Target, elongation factor Tu from Pseudomonadota (possibly a single domain): MEHVLAVFRLAENIPLPKVNGIGSGYFPHHKFDNIPYLVSGKHHYDDDCLHYPGESIMTTITFVSWEFIGHMIKSGDRFEVREMSKIIGYGTVINVLNEGR

Starting antibody Fv: VH: QVQLQQSGPRLVRPSQTLSLTCAISGDSVSSTGVFWSWIRQSPSRGLEWLGRTFYIGRWDNDYAVSVKSRITVNPDTSRNQFTLQLNSVTPEDTALYYCARETSPKGEDAYGYFDYWGQGTLVTVSS VL: QSALTQPASVSGSPGQSITISCTGTSSDVWDGDGVNWYQQHPDKAPKVLLYEVSKRPSGVSSRFSGSKSGNTASLTISGLQAEDQADYHCSSYYYGRYWVFGGGTKLTVL

Folding the sequences together gives this model.
């Protein structure tokens, strides 16, 4: 079951933007202000398309460590999408989704 | 102590399906926070990651682009194991196949690594 | 060829320090902070030595150290011992897709 629905903006004004695009299955790190470490999560987009720098993307995210961090995430929370120290984009949590599928 | 024990045939004919099994002891295939991978090794290509299965509230998979059209990795929770199926094999699929557990990031760690490996199974694809 | 390039072989004498390089060719494949190193003795599965460039799992000797500069990660083995004779593999993670391994380096202890 997906854990979070978010809007994610893929950054364009960074040294190495994702110019070749990203699609569902992208599995980056996420940094939330109230979580002191990066958390890995797999992205799903509701289309079969690649997405490019500058786009805002409706994104469902499933986190590897949800059982440890899920209680710390709420609607309106902002986060960075990173590949380690490199910021790739930014997101805002729309909904924390239920366990049901 | 986590241990991974492999089984499966060592000779497969071209165009057939290569099938291997990795039995797990000391952990559960359905444990969250780990990934269950297949990796192969040949003299010409070295180590090559093939794919993984993992549980994150649902079962999911990732597969290497080079084999994505031919590979399936499945868990078997009743037997606490996971399997590799590689369809339509050719002699280029001849390799030493390993199963391995990949750790997930924890704390300040952002990446995992393969901490436990099976013993390896040499599979020859030949007529 | 592999997206991570390693020398095919290196050699050293007992007590010396040696360095094995792992060089990436693309930012989409090369993540300088995510490089892992594995040691593989003949007829054995690989064993992790370092992760995230320089971090050591419990039980790995401090003789193994790692660093990076630009697109190159390095494994340094100090105080070389006969049992260090093995193959060494670097790896990196390509986000949401797959692990990539270097071609491997055979270390001979003379």
């Amino acid at each position: 079951m997906e854990h979070v629905l978010a809007v994610f903006r893929l950054a364009e004004n960074i040294p190495l933007p994702k110019v070749n695009g990203i699609g569902s299955g992208y599995f980056p790190h996420h940094k939330f202000d109230n979580i002191p470490y990066l958390v890995s999560g797999k992205h799903h987009y509701d289309d079969d398309c690649l997405h490019y720098p500058g786009e805002s993307i409706m994104t469902t995210i499933t986190f590897v460590s949800w059982e440890f961090i899920g209680h710390m995430i709420k609607s309106g929370d902002r986060f960075e999408v990173r590949e380690m120290s490199k910021i790739i984009g930014y997101g805002t949590v729309i909904n924390v989704l239920n366990e049901g599928r | 102590q986590v241990q991974l024990q492999q089984s499966g045939p060592r000779l497969v004919r071209p165009s057939q399906t290569l099938s291997l099994t990795c039995a797990i002891s000391g952990d559960s295939v359905s444990s969250t926070g780990v990934f269950w991978s297949w990796i192969r090794q040949s003299p010409s290509r070295g180590l090559e990651w093939l794919g993984r299965t993992f549980y994150i509230g649902r079962w999911d998979n990732d597969y290497a682009v080079s084999v994505k059209s031919r590979i399936t990795v499945n868990p078997d929770t009743s037997r606490n194991q996971f399997t590799l199926q590689l369809n339509s094999v050719t002699p280029e699929d001849t390799a030493l196949y390993y199963c391995a557990r990949e750790t997930s990031p924890k704390g300040e760690d952002a990446y995992g690594y393969f901490d436990y490996w099976g013993q390896g199974t040499l599979v020859t694809v030949s007529s | 060829q592999s997206a991570l390039t390693q020398p095919a072989s290196v050699s050293g004498s007992p007590g010396q320090s040696i360095t094995i390089s792992c060089t990436g060719t693309s930012s989409d494949v090369w993540d300088g902070d995510g490089v892992n190193w594995y040691q593989q003795h003949p007829d054995k599965a690989p064993k992790v030595l370092l992760y995230e460039v320089s971090k050591r799992p419990s039980g790995v000797s401090s003789r193994f150290s790692g660093s990076k500069s630009g697109n190159t990660a390095s494994l340094t083995i100090s105080g070389l011992q006969a049992e260090d004779q093995a193959d060494y593999h670097c790896s990196s993670y390509y986000y949401g897709r797959y692990w990539v391994f270097g071609g491997g380096t055979k270390l001979t202890v003379l």

Binder residues are marked HC (heavy chain) or LC (light chain) and numbered sequentially along each chain; unmarked residues belong to the target. All structures and binding outcomes are computational predictions, not experimental measurements.

The site spans strands, loops and a helix. At the start, the HC meets Phe27 with aromatic rings, pairs aspartates with Lys42, and reaches His29, Thr62, Glu67 and Met84. The LC contacts Asn20, the stretch around Tyr26, and Glu83 through Ser85. Each change is made on the parent, the best design so far.

## Round 1

LC tyrosine 95 to arginine replaces a CDR-L3 ring lying against Tyr26, Pro28, His29 and Glu83. As modeled, the change appears to impair binding. The arginine only grazes Tyr26, the binder shifts, and HC Thr32 loses its hydrogen bond to Glu67. A long cation probably fits poorly here.

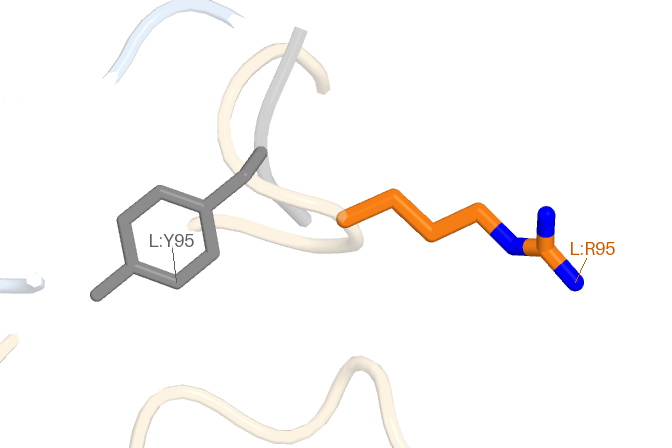
LC tyrosine 95 (gray) to arginine (orange), with the parent overlaid on the new pose and no target residue (blue elsewhere) near enough to draw. In every panel, a dashed line is a polar contact in that particular model; the discussion ignores those that don't recur across predictions.

## Round 2

HC alanine 110 to leucine enlarges a CDR-H3 residue that touches His29 and Met84 and hydrogen-bonds to His29 through its backbone. Set against the parent, the variant is predicted to bind far more weakly. No reliable pose emerges, suggesting there is little spare room.

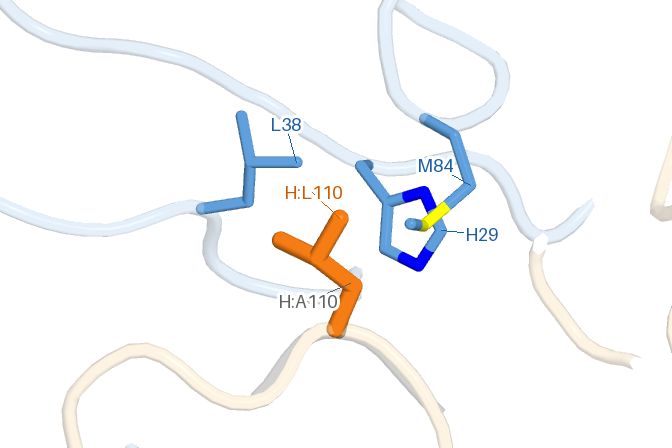
HC alanine 110 to leucine, overlaid on the parent's pose, with His29, Leu38 and Met84.

## Round 3

HC phenylalanine 35 to tryptophan widens a CDR-H1 ring resting on Phe27. Predicted binding deteriorates. The indole contacts Val64 instead, perhaps because it is too large to settle against Phe27.

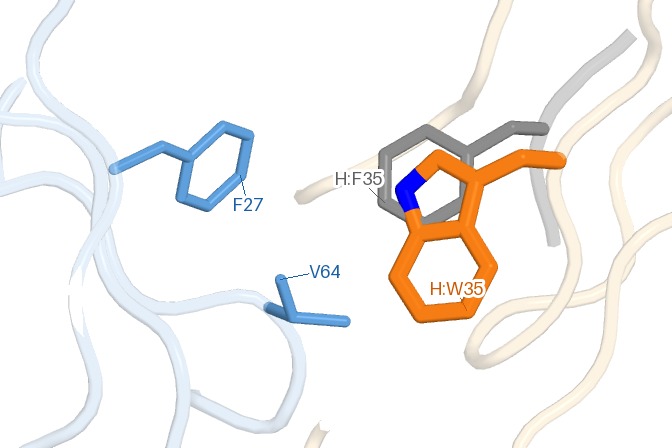
HC phenylalanine 35 to tryptophan, with Phe27 and Val64.

## Round 4

HC arginine 58 to tyrosine replaces a CDR-H2 side chain hydrogen-bonded to Thr62. In the model, the variant performs worse than the parent. Its placement is uncertain; a rigid phenol may be unable to mimic arginine's flexible reach.

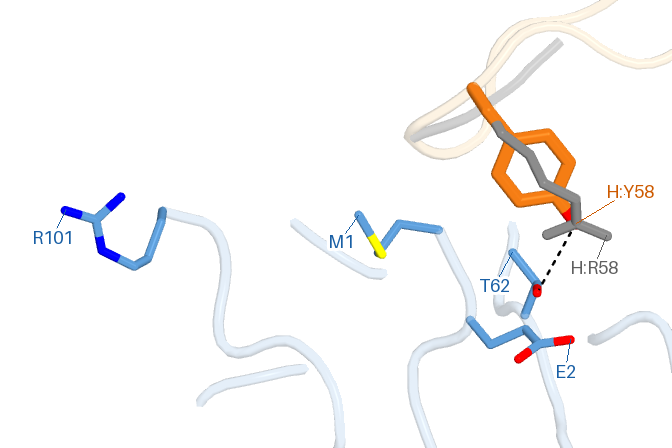
HC arginine 58 to tyrosine, with Met1, Glu2, Thr62 and Arg101.

## Round 5

HC alanine 110 to lysine returns to the methyl group beside His29 and Met84. The modeled variant looks like a far worse binder than the parent. As with leucine, no dependable pose results, which implicates size more than charge.

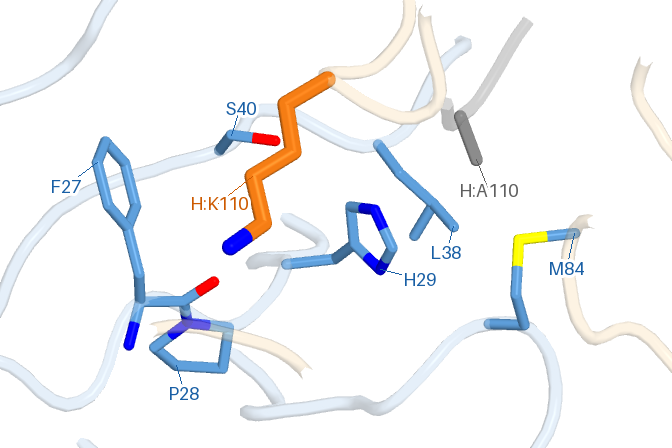
HC alanine 110 to lysine, overlaid on the parent's pose, with neighbors including His29, Leu38 and Met84.

## Round 6

HC aspartate 60 to asparagine neutralizes a CDR-H2 residue salt-bridged to Lys42. As modeled, this appears to impair binding severely, and the complex has no convincing arrangement. The two side chains are nearly the same shape, so the missing charge is the likely cause.

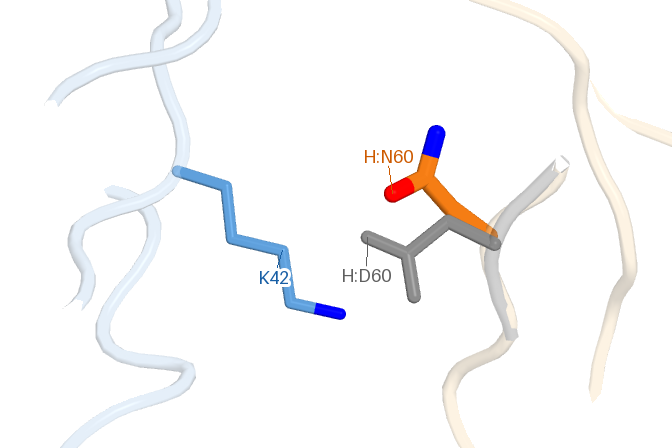
HC aspartate 60 to asparagine, overlaid on the parent's pose, with Lys42.

## Round 7

HC phenylalanine 35 to aspartate exchanges the ring on Phe27 for a carboxylate. The variant is predicted to be a much weaker binder than the parent and cannot be placed reliably. Burying a charge against this nonpolar surface is probably costly.

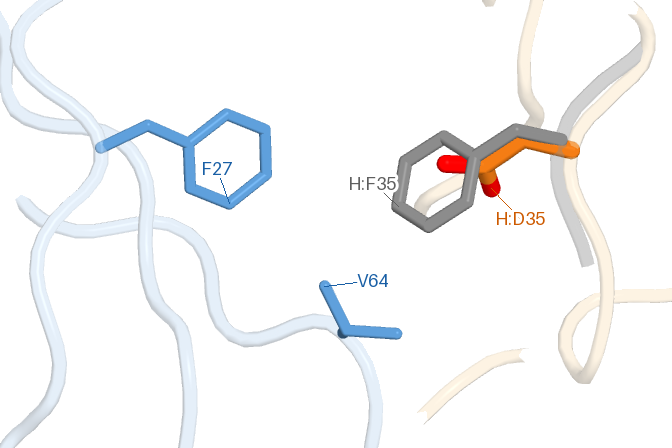
HC phenylalanine 35 to aspartate, overlaid on the parent's pose, with Phe27 and Val64.

## Round 8

HC asparagine 61 to histidine alters a CDR-H2 residue whose backbone hydrogen-bonds to Lys42. Predicted binding improves, and the variant becomes the parent. That bond persists, and LC Tyr93 gains one to the Phe27 backbone. However, HC Phe35 and HC Phe54 come off Phe27, and HC Asp60 loses its packing against Lys42. The contacts do not clearly explain the gain.

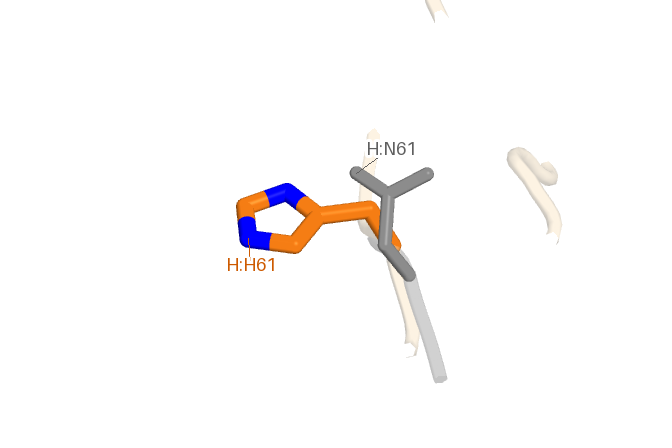
HC asparagine 61 to histidine, with no target residue near enough to draw.

## Round 9

LC tyrosine 95 to valine removes the ring against Tyr26, Pro28, His29 and Glu83, at a position now sharing a backbone hydrogen bond with Phe27. The variant is computed to perform far worse than the parent. No trustworthy pose remains; branching close to the main chain may disturb that backbone pairing.

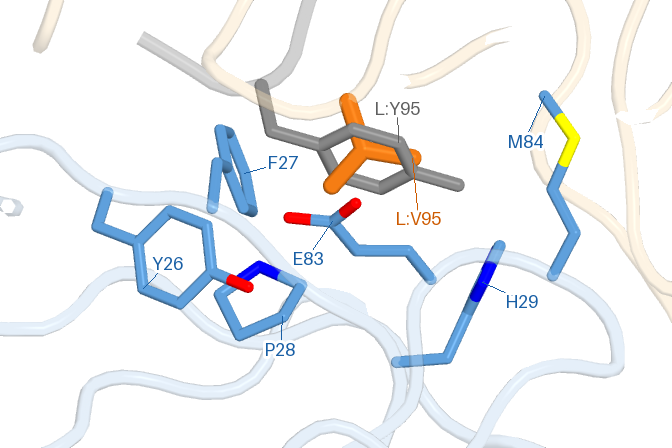
LC tyrosine 95 to valine, with Tyr26 through His29, Glu83 and Met84.

## Round 10

HC lysine 106 to leucine removes the charge from a CDR-H3 residue leaning on Phe68. The modeled variant looks neither better nor worse, so the parent stays. Leucine also meets Phe68, suggesting that either hydrocarbon chain serves.

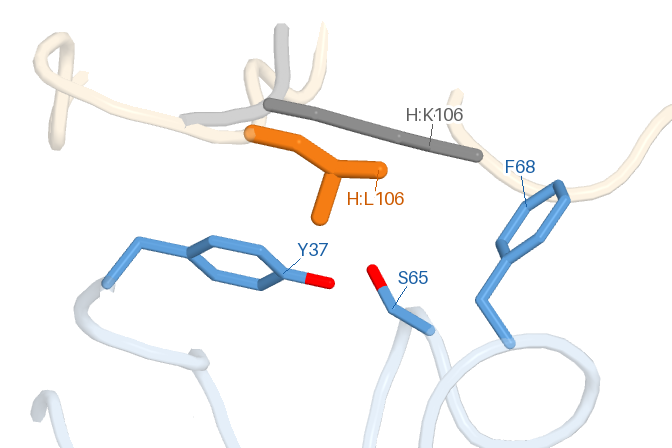
HC lysine 106 to leucine, with Tyr37, Ser65 and Phe68.

## Round 11

LC tyrosine 95 to asparagine puts a small amide in place of the ring contacting Tyr26, Pro28, His29 and Glu83. As modeled, the change appears to enhance binding, and it is carried forward. Asparagine keeps the Tyr26 contact and the Phe27 backbone bond while adding a hydrogen bond to Lys18. HC Phe35 and HC Phe54 also return to Phe27. Unlike arginine or valine, asparagine has a side chain that can accept a hydrogen bond from lysine, which may explain the advantage.

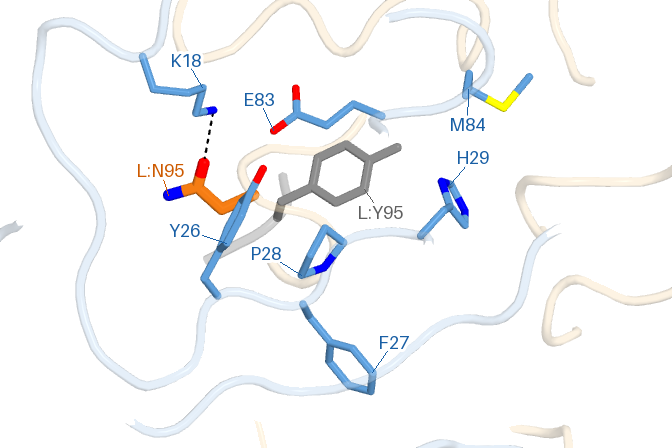
LC tyrosine 95 to asparagine, with neighbors including Lys18, Tyr26 and Phe27.

## Round 12

LC glycine 96 to isoleucine adds bulk where CDR-L3 just brushes Phe27. Set against the parent, the variant is a far weaker predicted binder. Isoleucine reaches Tyr26, Phe27, Pro28 and Glu83, but LC Asn95 loses its Tyr26 contact and its backbone bond to Phe27. The added packing seems to displace more valuable interactions.

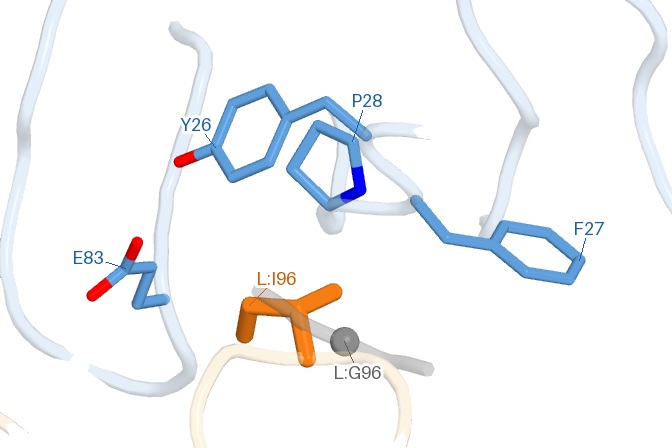
LC glycine 96 to isoleucine, with Tyr26, Phe27, Pro28 and Glu83.

## Round 13

HC tyrosine 111 to asparagine shrinks a CDR-H3 residue touching His29, Glu83 and Met84. Predicted binding remains comparable, and the change is not kept. Asparagine still meets Met84 and hydrogen-bonds to His29, possibly offsetting the lost ring.

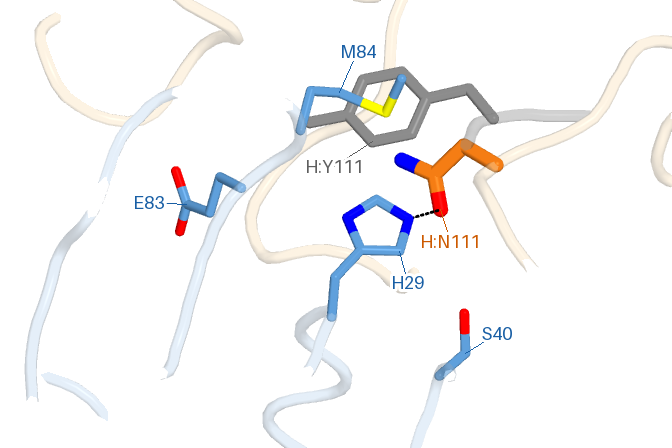
HC tyrosine 111 to asparagine, with His29, Ser40, Glu83 and Met84.

## Round 14

HC isoleucine 56 to histidine replaces a CDR-H2 side chain seated on Thr62 and Val64. In the model, the variant performs worse than the parent. Histidine scarcely reaches Val64, and HC Arg58 lets go of Thr62. A flat, polar ring probably fits this patch less well than an aliphatic group.

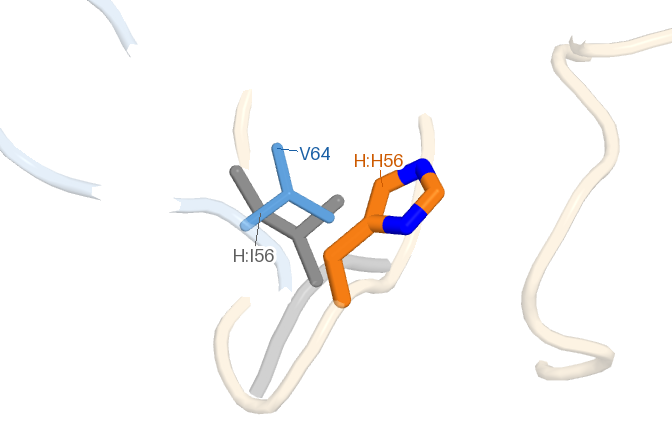
HC isoleucine 56 to histidine, with Val64 and the parent overlaid on the new pose.

## Round 15

LC glycine 34 to serine alters a CDR-L1 residue in glancing contact with Met84. The modeled variant looks like a worse binder than the parent. Serine finds no consistent partner on the target. The contacts explain little, though the loop may need glycine's flexibility.

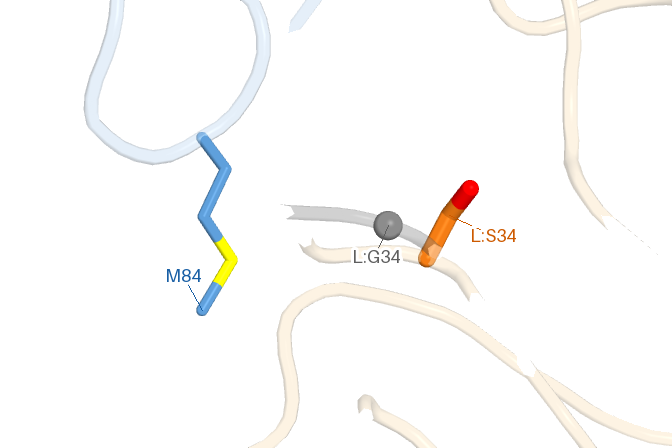
LC glycine 34 to serine, with Met84.

## Round 16

HC glycine 112 to phenylalanine adds a ring at a CDR-H3 position without lasting target contact. As modeled, it appears to enhance binding, and the variant becomes the parent. The ring only skims Ser40, but HC Asp109 gains hydrogen bonds to Ser40 and Ser65 and packing against Val64. Some packing at Thr62 and His29 is lost. The benefit is probably indirect, arising from the loop's shape.

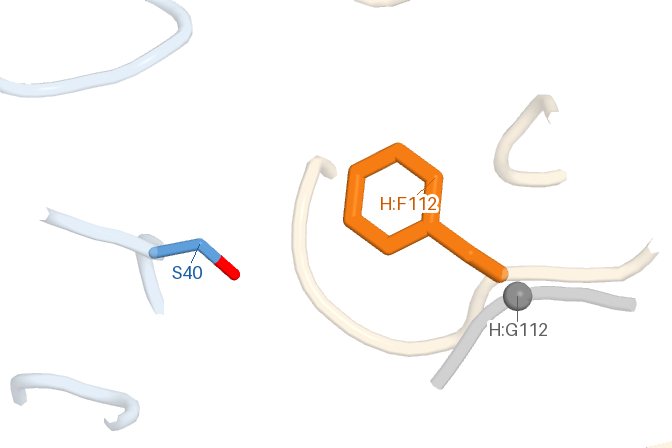
HC glycine 112 to phenylalanine, with Ser40.

## Round 17

HC aspartate 109 to asparagine neutralizes a residue that lies against Val39 and Val64 and hydrogen-bonds to Ser40 and Ser65. The variant is predicted to be a weaker binder than the parent. Asparagine retains only its backbone bond to Ser40 and the Val64 contact. The carboxylate is likely the better acceptor for the serines' backbone and hydroxyl donors.

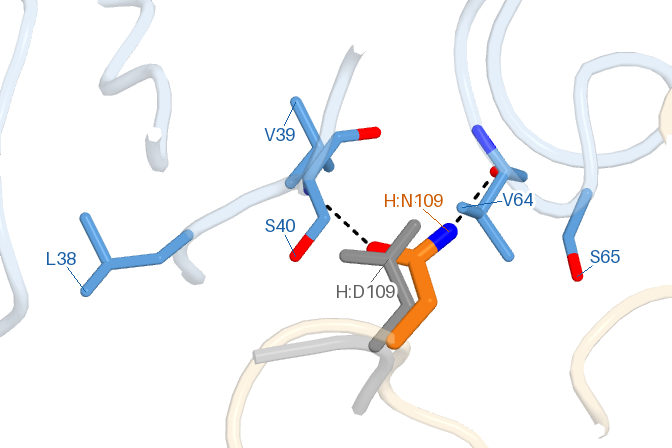
HC aspartate 109 to asparagine, with Leu38, Val39, Ser40, Val64 and Ser65.

## Round 18

HC glycine 33 to lysine lengthens a CDR-H1 residue that lightly meets Val64. Predicted binding remains comparable, so the parent stays. Lysine extends over Val64, Ser65 and Phe68 while HC Ala110 loses its packing against His29, and the effects may cancel.

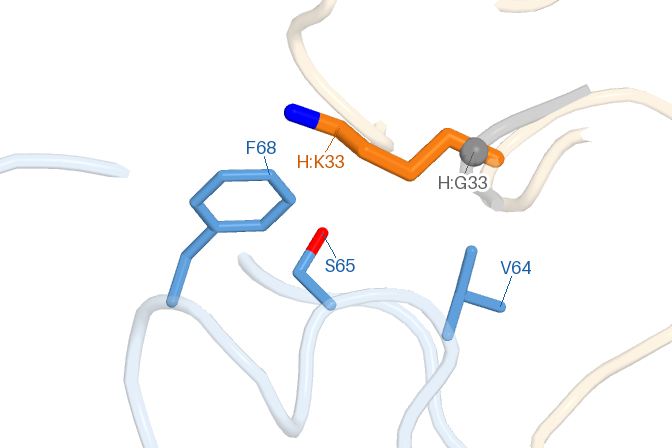
HC glycine 33 to lysine, with Val64, Ser65 and Phe68.

## What the predictions favor

Best design overall: VH: QVQLQQSGPRLVRPSQTLSLTCAISGDSVSSTGVFWSWIRQSPSRGLEWLGRTFYIGRWDHDYAVSVKSRITVNPDTSRNQFTLQLNSVTPEDTALYYCARETSPKGEDAYFYFDYWGQGTLVTVSS VL: QSALTQPASVSGSPGQSITISCTGTSSDVWDGDGVNWYQQHPDKAPKVLLYEVSKRPSGVSSRFSGSKSGNTASLTISGLQAEDQADYHCSSYYNGRYWVFGGGTKLTVL

It carries HC asparagine 61 to histidine, LC tyrosine 95 to asparagine and HC glycine 112 to phenylalanine. Its interface is modeled with confidence, and it is predicted to bind far better than the start.

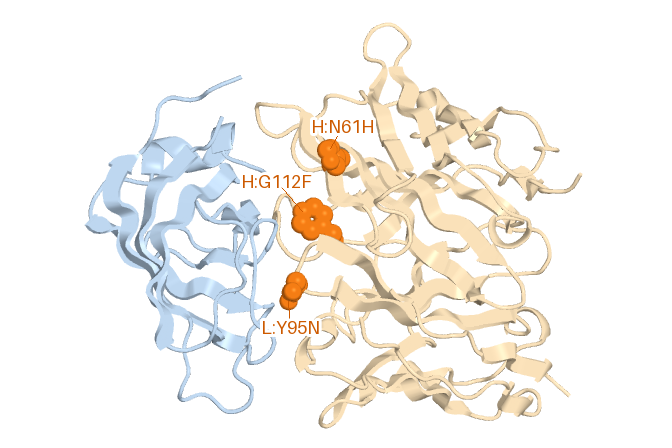
The final complex, with the target pale blue, the binder pale orange and the changed side chains as orange spheres.

The predictions favor well-placed acids: HC Asp60 and HC Asp62 against Lys42, and HC Asp109 at Ser40 and Ser65. They favor a compact hydrogen-bond acceptor at LC 95, reaching Lys18 while its backbone pairs with Phe27. HC Phe35 and HC Phe54 supply rings for Phe27, while aliphatic HC Ile56 and the donor HC Arg58 engage Thr62. HC His61 and HC Phe112 are preferred, apparently for indirect reasons.

The models argue against neutralizing HC 60 or HC 109, enlarging HC Ala110, LC Gly34 or LC Gly96, placing arginine or valine at LC 95, and putting tryptophan or aspartate at HC 35. HC 33, HC 106 and HC 111 tolerate the changes tried. Extra packing alone brings no dependable predicted gain, especially when it costs a backbone hydrogen bond.